The target was a DUF2190 family protein from Chromobacteriaceae, possibly a single domain of it: MRNYKSTGATLTQVATAVTASGDPVLNGNLFSVAQHAAAIGDPLSSTTLGVYELPKDAAAVFTLGEEVWFDPAAKTCGEKAAGKHLIGTAFAAAANGSTSVDVRLNGTSTTVAA

The starting binder was an antibody Fv: VH: QVQLVQSGAEVKKPGSSVKVSCKASGGISSFFPISWVRQAPGQGLEWMGWIIISSGSTNYAQKFQGRVIITADESSNTAYMELNSLKSEDTAVYYCAKKLLGFRFFGLGGRGEEKFIWGQGTMVTVSS VL: DIVLTQTPLSLPVSLGDQASISCRSSQSLLLLFGLSDLHWYLQKPGQSPKLLIYKATIRASGVPDRFSGSGSGTDFTLKISRVEAEDLGVYFCSQDGKSGRLTFGAGTKLELK

Predicted starting complex, target first:
Amino acid sequence: MRNYKSTGATLTQVATAVTASGDPVLNGNLFSVAQHAAAIGDPLSSTTLGVYELPKDAAAVFTLGEEVWFDPAAKTCGEKAAGKHLIGTAFAAAANGSTSVDVRLNGTSTTVAA
Amino acid sequence: QVQLVQSGAEVKKPGSSVKVSCKASGGISSFFPISWVRQAPGQGLEWMGWIIISSGSTNYAQKFQGRVIITADESSNTAYMELNSLKSEDTAVYYCAKKLLGFRFFGLGGRGEEKFIWGQGTMVTVSS
Amino acid sequence: DIVLTQTPLSLPVSLGDQASISCRSSQSLLLLFGLSDLHWYLQKPGQSPKLLIYKATIRASGVPDRFSGSGSGTDFTLKISRVEAEDLGVYFCSQDGKSGRLTFGAGTKLELK
């Protein structure tokens, strides 16, 4: 096949913010997780698939399999609300007061809640 | 390289306050807590609270509620711990510590490389 | 808050002895994949704590294989198969929970008889 480029599981992008390894990265409707640190303007490799421990709104509560919605302003995972992006499902329970949630990324374009 | 660097030792009088800094460098995420933990001479470790630098959100141990103020400066990726109304019992080494989330795929035979890194410690001595 | 109870608090040994330290949690620390959210540290005088074992059973990078962790849920053990001089110090268990509210065992001082 002459038009095959990659599996789409990983991508290289230009960092638009100072980024640490494991940080959430959102480009339009493409959610990924940074594979390494990057300064603004540097190449950044990131991944769209897998299970990751991501920052969570402390008030949010998840059970296994619940939808996980990413807030692009707060850069935290939480429950569905307007403007948040569906990024995957909780891969374990996360209680009130937790600062992180294990998320299985859906690997598709995000849906934005109305 | 990833590290937490703290401000230097301090000698304080009872009733005063102290403010210790903890600078995170080497690509440390600002979206997860930096904790403050102290250890009095010959004693165990005692968690004081945490801050998330990116949001300013804090959580305090009940023992220190009302006496400790944890703040941050996002531009310098630095956390601060201020302890007020010092007593001789507050003589201790004060540490900042942070969990690092390793990058690996769960379920692909990789292990999540979770580590806590610790600052070098700041000795605070409270004496007349 | 989760309470961690360590025993013994003092463990006198001779070099070459096997040493065993227990940590018991007031609540289950089970995580995904059979892991438990319990960690073991060694602290030498004047130094920051050094991670030995994380998630109850996994040796940190650079830690000798004479150190091993075992246990799950509420009951955990750190073993040293042959104590060396550099192993002396205070060992403690810790948990961080998902809330980030850390708690620590009281510590076990490993010292020469």

The site combined strands and loops. The target's strands contributed the acidic D23, E53 and D102, along with T47, V51, Y52, L54, P55 and K75, while its loops supplied Q35, F91, A92 and the stretch from G97 to T99. Binder residues are marked HC (heavy chain) or LC (light chain), and numbering is sequential along each chain.

All structures and binding effects were computational predictions, with no experimental measurement behind them. Each step was made on the parent, the best design up to that point.

## Step 1: LC L32I/F33W

In CDR-L1, LC L32 lay against target F91, A92 and D102, and LC F33 against F91. In terms of binding, L32I/F33W presumably left the binder on par with the parent, which was retained. LC I32 kept only target A92, and LC W33 merely grazed D102. Their hold on target F91 therefore seemed dispensable.

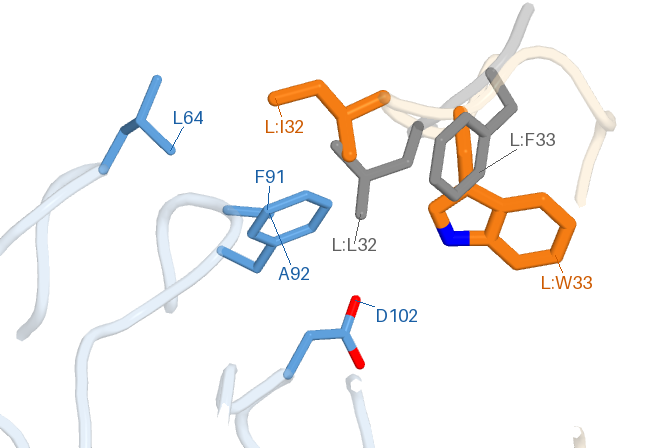
LC L32I/F33W near target F91, A92 and D102, with old side chains in gray, new ones in orange and target residues in blue. Here and below, any dashes link polar atoms that lie close in one sampled model; only those that persist from model to model count as bonds in the text.

## Step 2: HC S29D

HC S29, in CDR-H1, formed a hydrogen bond with target D23. The S29D variant was predicted to be a far worse binder than the parent and was discarded. It could not be placed on the target reliably. A carboxylate facing another carboxylate probably turned an attraction into a repulsion.

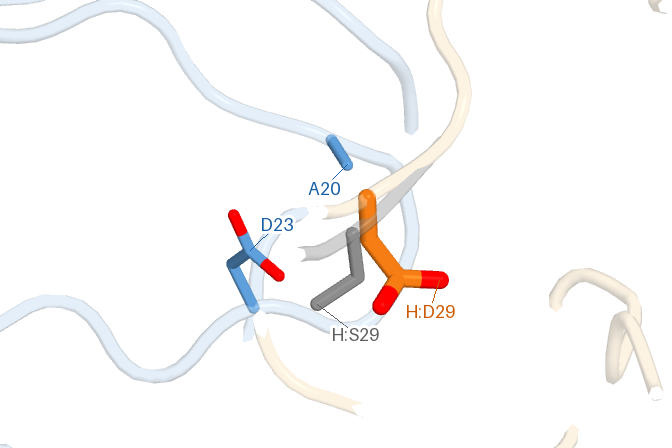
HC S29D, laid onto the parent's pose, with target A20 and D23.

## Step 3: HC P33S

HC P33, also in CDR-H1, rested against target T99. With P33S, predicted affinity fell sharply, and the replacement was dropped. The variant's binding position was uncertain. Proline offers a nonpolar ring and restrains the backbone, and losing either property may have mattered.

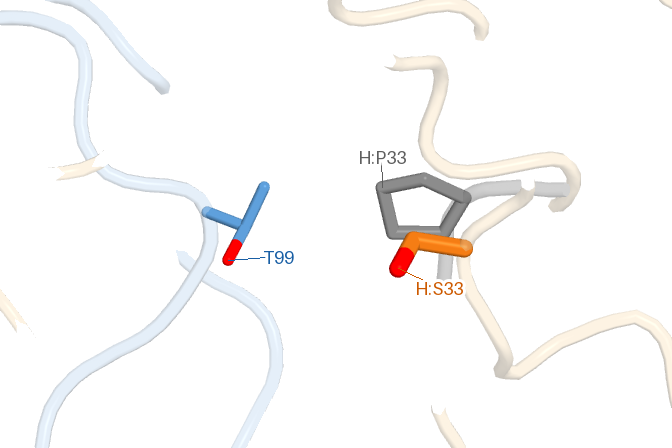
HC P33S with target T99.

## Step 4: HC F103Y

In CDR-H3, HC F103 lay against target Q35, T47 and Y52. Predicted affinity for the F103Y variant stayed about the same, so the parent stood. The tyrosine retained only target Q35. The added hydroxyl may have shifted the ring, though at no evident cost.

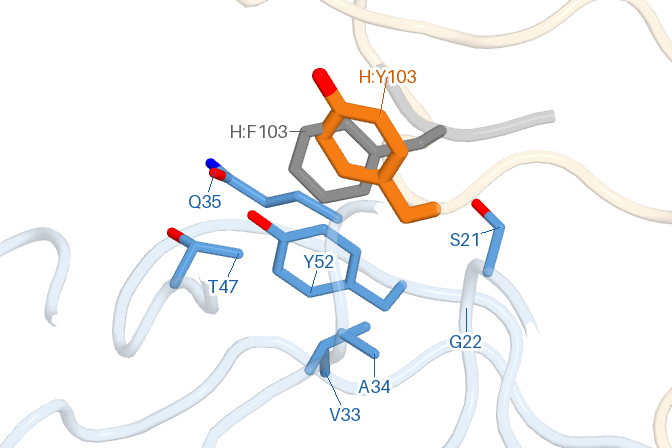
HC F103Y with target Q35, T47, Y52 and their neighbors.

## Step 5: HC L101K

HC L101, in CDR-H3, pressed against target E53. When L101K was introduced, the modelled complex was about as tight as before, and the parent was kept. The lysine preserved that contact and added a salt bridge to E53, while LC L32 lost touch with target A92. The cost of stripping water from the charges may have offset the new attraction.

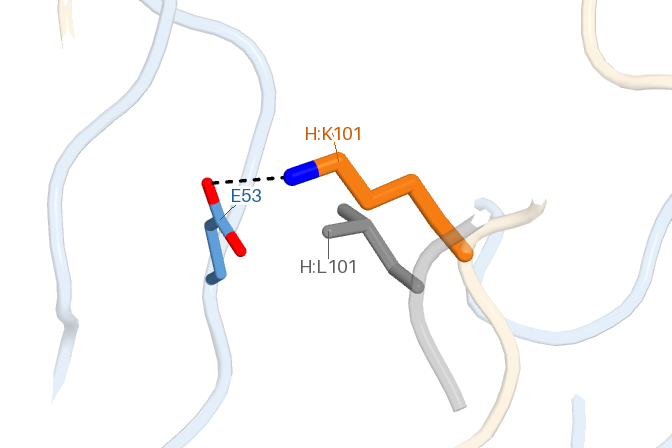
HC L101K with target E53.

## Step 6: HC S30I

HC S30, in CDR-H1, had no lasting contact with the target. S30I was predicted to enhance affinity, and the variant became the parent. The isoleucine made no lasting contact either, so any effect was probably indirect. Its branched side chain may have steadied the loop between HC S29 and F31, which did touch the target.

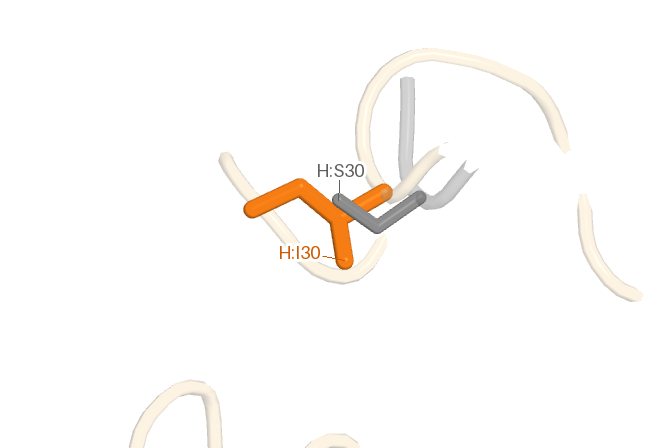
HC S30I, with no target residue close enough to draw.

## Step 7: HC F106E/E113G

Neither HC F106 nor HC E113, both in CDR-H3, consistently touched the target in this parent. F106E/E113G presumably bound on a par with the parent and was not adopted. The new residues also stayed clear of the target, so moving a negative charge along this part of the loop apparently mattered little.

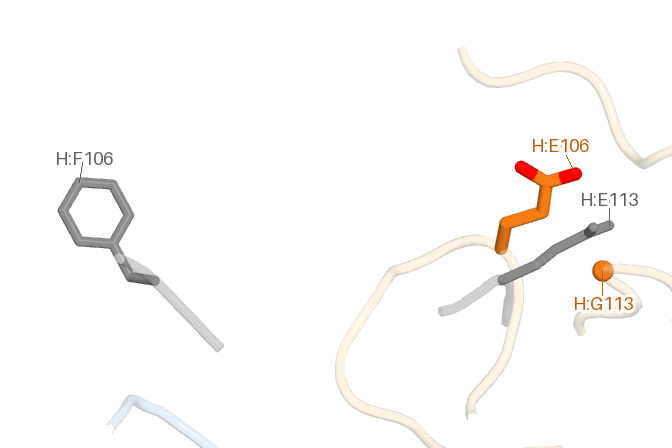
HC F106E/E113G, with the parent laid onto the new pose and no target residue near enough to show.

## Step 8: HC F31V/R104E

HC F31, in CDR-H1, lay against target D23, P55 and K75, while HC R104, in CDR-H3, only brushed Y52. The F31V/R104E variant was a worse binder than the parent in the prediction and was set aside. The valine still reached target P55 and K75 but not D23, and the glutamate made no lasting contact. The smaller side chain or the charge reversal near an acidic site could have been responsible.

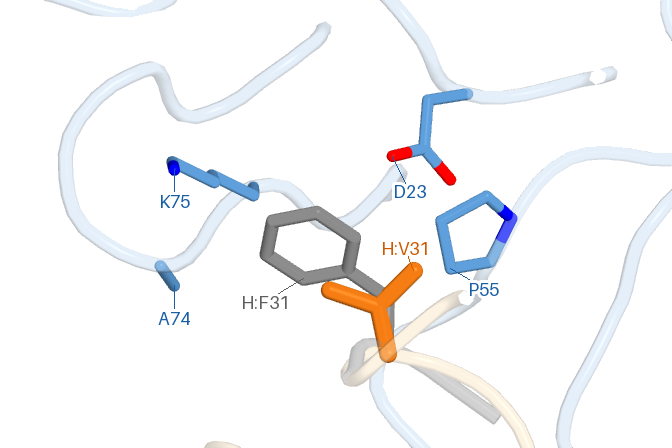
HC F31V with target D23, P55, A74 and K75.

## Step 9: HC K99R

HC K99, in CDR-H3, had formed a salt bridge with target E53 in the starting design but held no steady contact in the current parent. With K99R, affinity was expected to increase, and the replacement was carried forward. The arginine restored the bridge to E53. Its longer reach and broad guanidinium group probably engaged the carboxylate more dependably than lysine had.

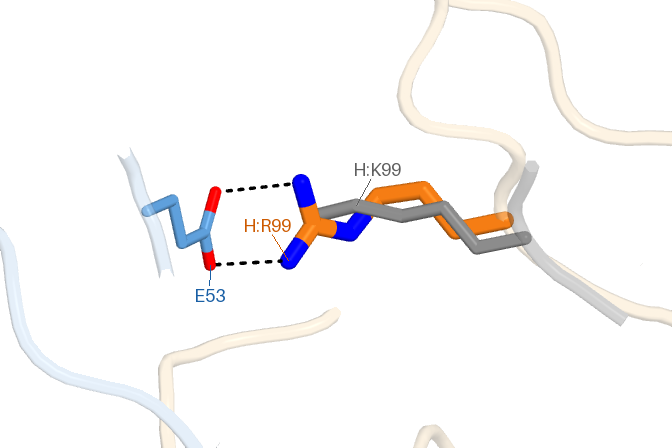
HC K99R with target E53.

## Step 10: HC I34L/G107R

HC I34, in CDR-H1, and HC G107, in CDR-H3, both lacked regular contact with the target. Predicted affinity for the I34L/G107R variant went up, and it became the parent. Neither new residue engaged the target, so the contacts did not explain the gain. Altered loop shape or added positive charge may have helped, but neither replacement was tested alone.

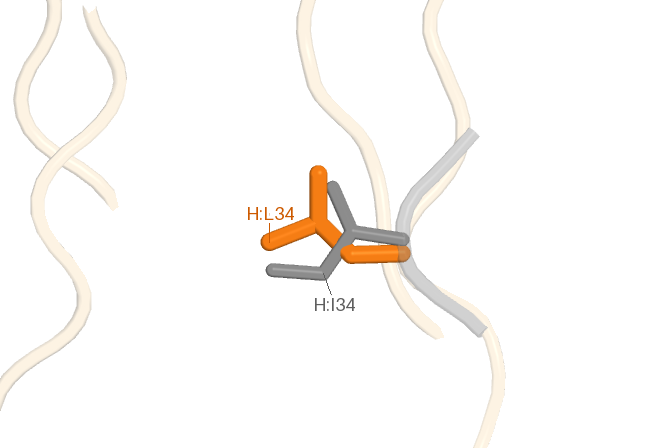
HC I34L, with no target residue within drawing range.

## Step 11: LC S99T

LC S99, in CDR-L3, lightly touched target G97, S98 and T99. When S99T was introduced, the computed complex was much the same in strength, and the parent remained. The threonine settled against target G97, but this small contact apparently added little.

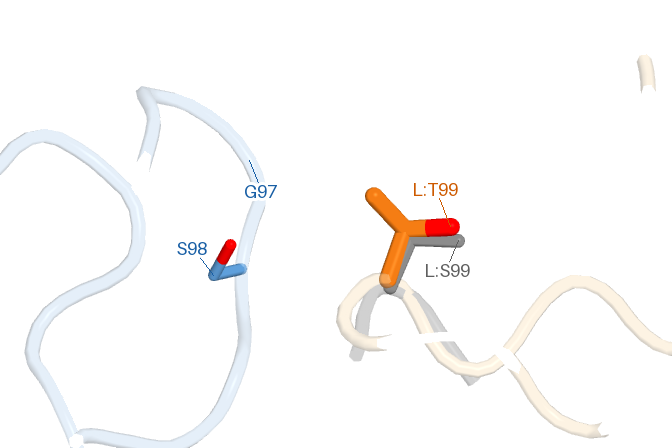
LC S99T with target G97 and S98.

## Step 12: LC S99D

LC S99, skimming target G97 to T99, was next changed to aspartate. S99D was predicted to roughly preserve affinity and was not kept. The aspartate skimmed the same residues, but neighboring LC K98 lost its salt bridges to target E53 and D102 and its packing against S98. The new charge may have diverted the lysine, although the contacts did not reveal why this cost so little.

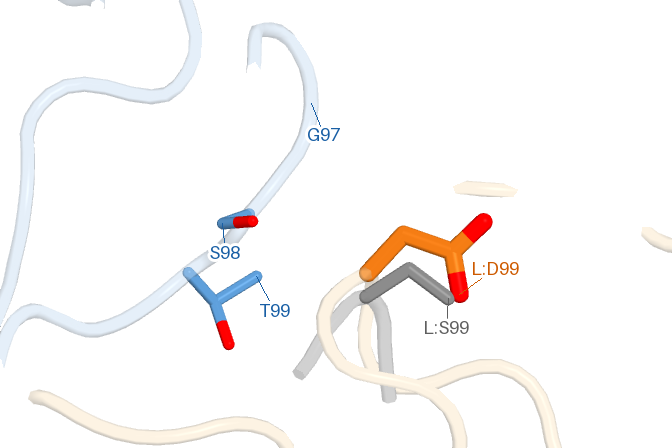
LC S99D with target G97, S98 and T99.

## Step 13: HC F106E/R111G

In this parent, HC F106 had come to lie against target V51 and F91, whereas HC R111, also in CDR-H3, had no stable contact. F106E/R111G presumably left binding about level with the parent, which was retained. Neither new residue held on to the target. The phenylalanine's hydrophobic contact thus seemed optional, unless R111G compensated for its loss.

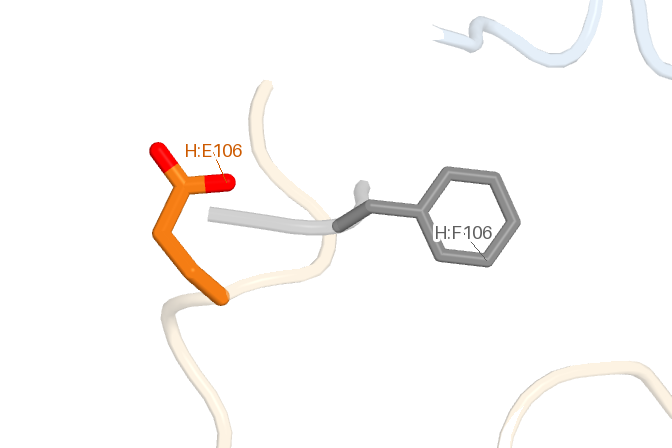
HC F106E, with the parent laid onto the new pose and no target residue close enough to appear.

## Step 14: HC G27L/F32D

In CDR-H1, HC G27 grazed target T19, A20, S21 and A37, and HC F32 lay against L54 and P55. The G27L/F32D variant was modelled as a far worse binder than the parent and was discarded. The leucine met target A37 and A38, but the aspartate had no lasting contact. Trading an aromatic ring for a charge beside a nonpolar patch was a likely cause, though the loss of a flexible glycine could also have contributed.

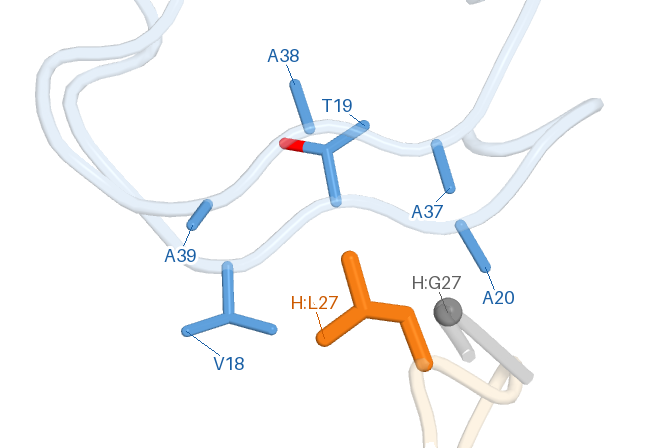
HC G27L with target T19, A20, A37, A38 and their neighbors.

## What the target wanted

The best design carried HC S30I/I34L/K99R/G107R and an unchanged LC. It had a confidently modelled interface and was predicted to bind far better than the starting Fv.

Its sequence was: VH: QVQLVQSGAEVKKPGSSVKVSCKASGGISIFFPLSWVRQAPGQGLEWMGWIIISSGSTNYAQKFQGRVIITADESSNTAYMELNSLKSEDTAVYYCAKRLLGFRFFRLGGRGEEKFIWGQGTMVTVSS VL: DIVLTQTPLSLPVSLGDQASISCRSSQSLLLLFGLSDLHWYLQKPGQSPKLLIYKATIRASGVPDRFSGSGSGTDFTLKISRVEAEDLGVYFCSQDGKSGRLTFGAGTKLELK

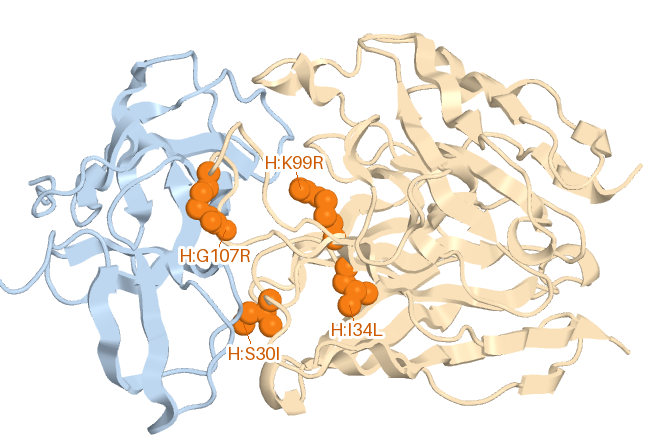
The final complex, with the target in pale blue, the binder in pale orange and side chains that differ from the start as orange spheres.

The predictions favored conserving the contact face of CDR-H1: a neutral hydrogen-bonding serine at HC 29 for target D23, proline at HC 33 for T99, and probably aromatic rings at HC 31 and 32 around P55. They also favored arginine at HC 99 for target E53 and, away from direct contact, HC I30 and the HC L34/R107 pair.

HC W50 and LC K98 both met target T99, and the lysine also bridged to E53 and D102, but neither was replaced. HC 101 accepted leucine or lysine, and HC 103 phenylalanine or tyrosine, while HC 106 and LC 32, 33 and 99 appeared tolerant. The changes to avoid, as predicted, were an acid facing target D23, serine in place of HC P33, and the HC pairs F31V/R104E and G27L/F32D, each of which removed a CDR-H1 ring and added a negative charge.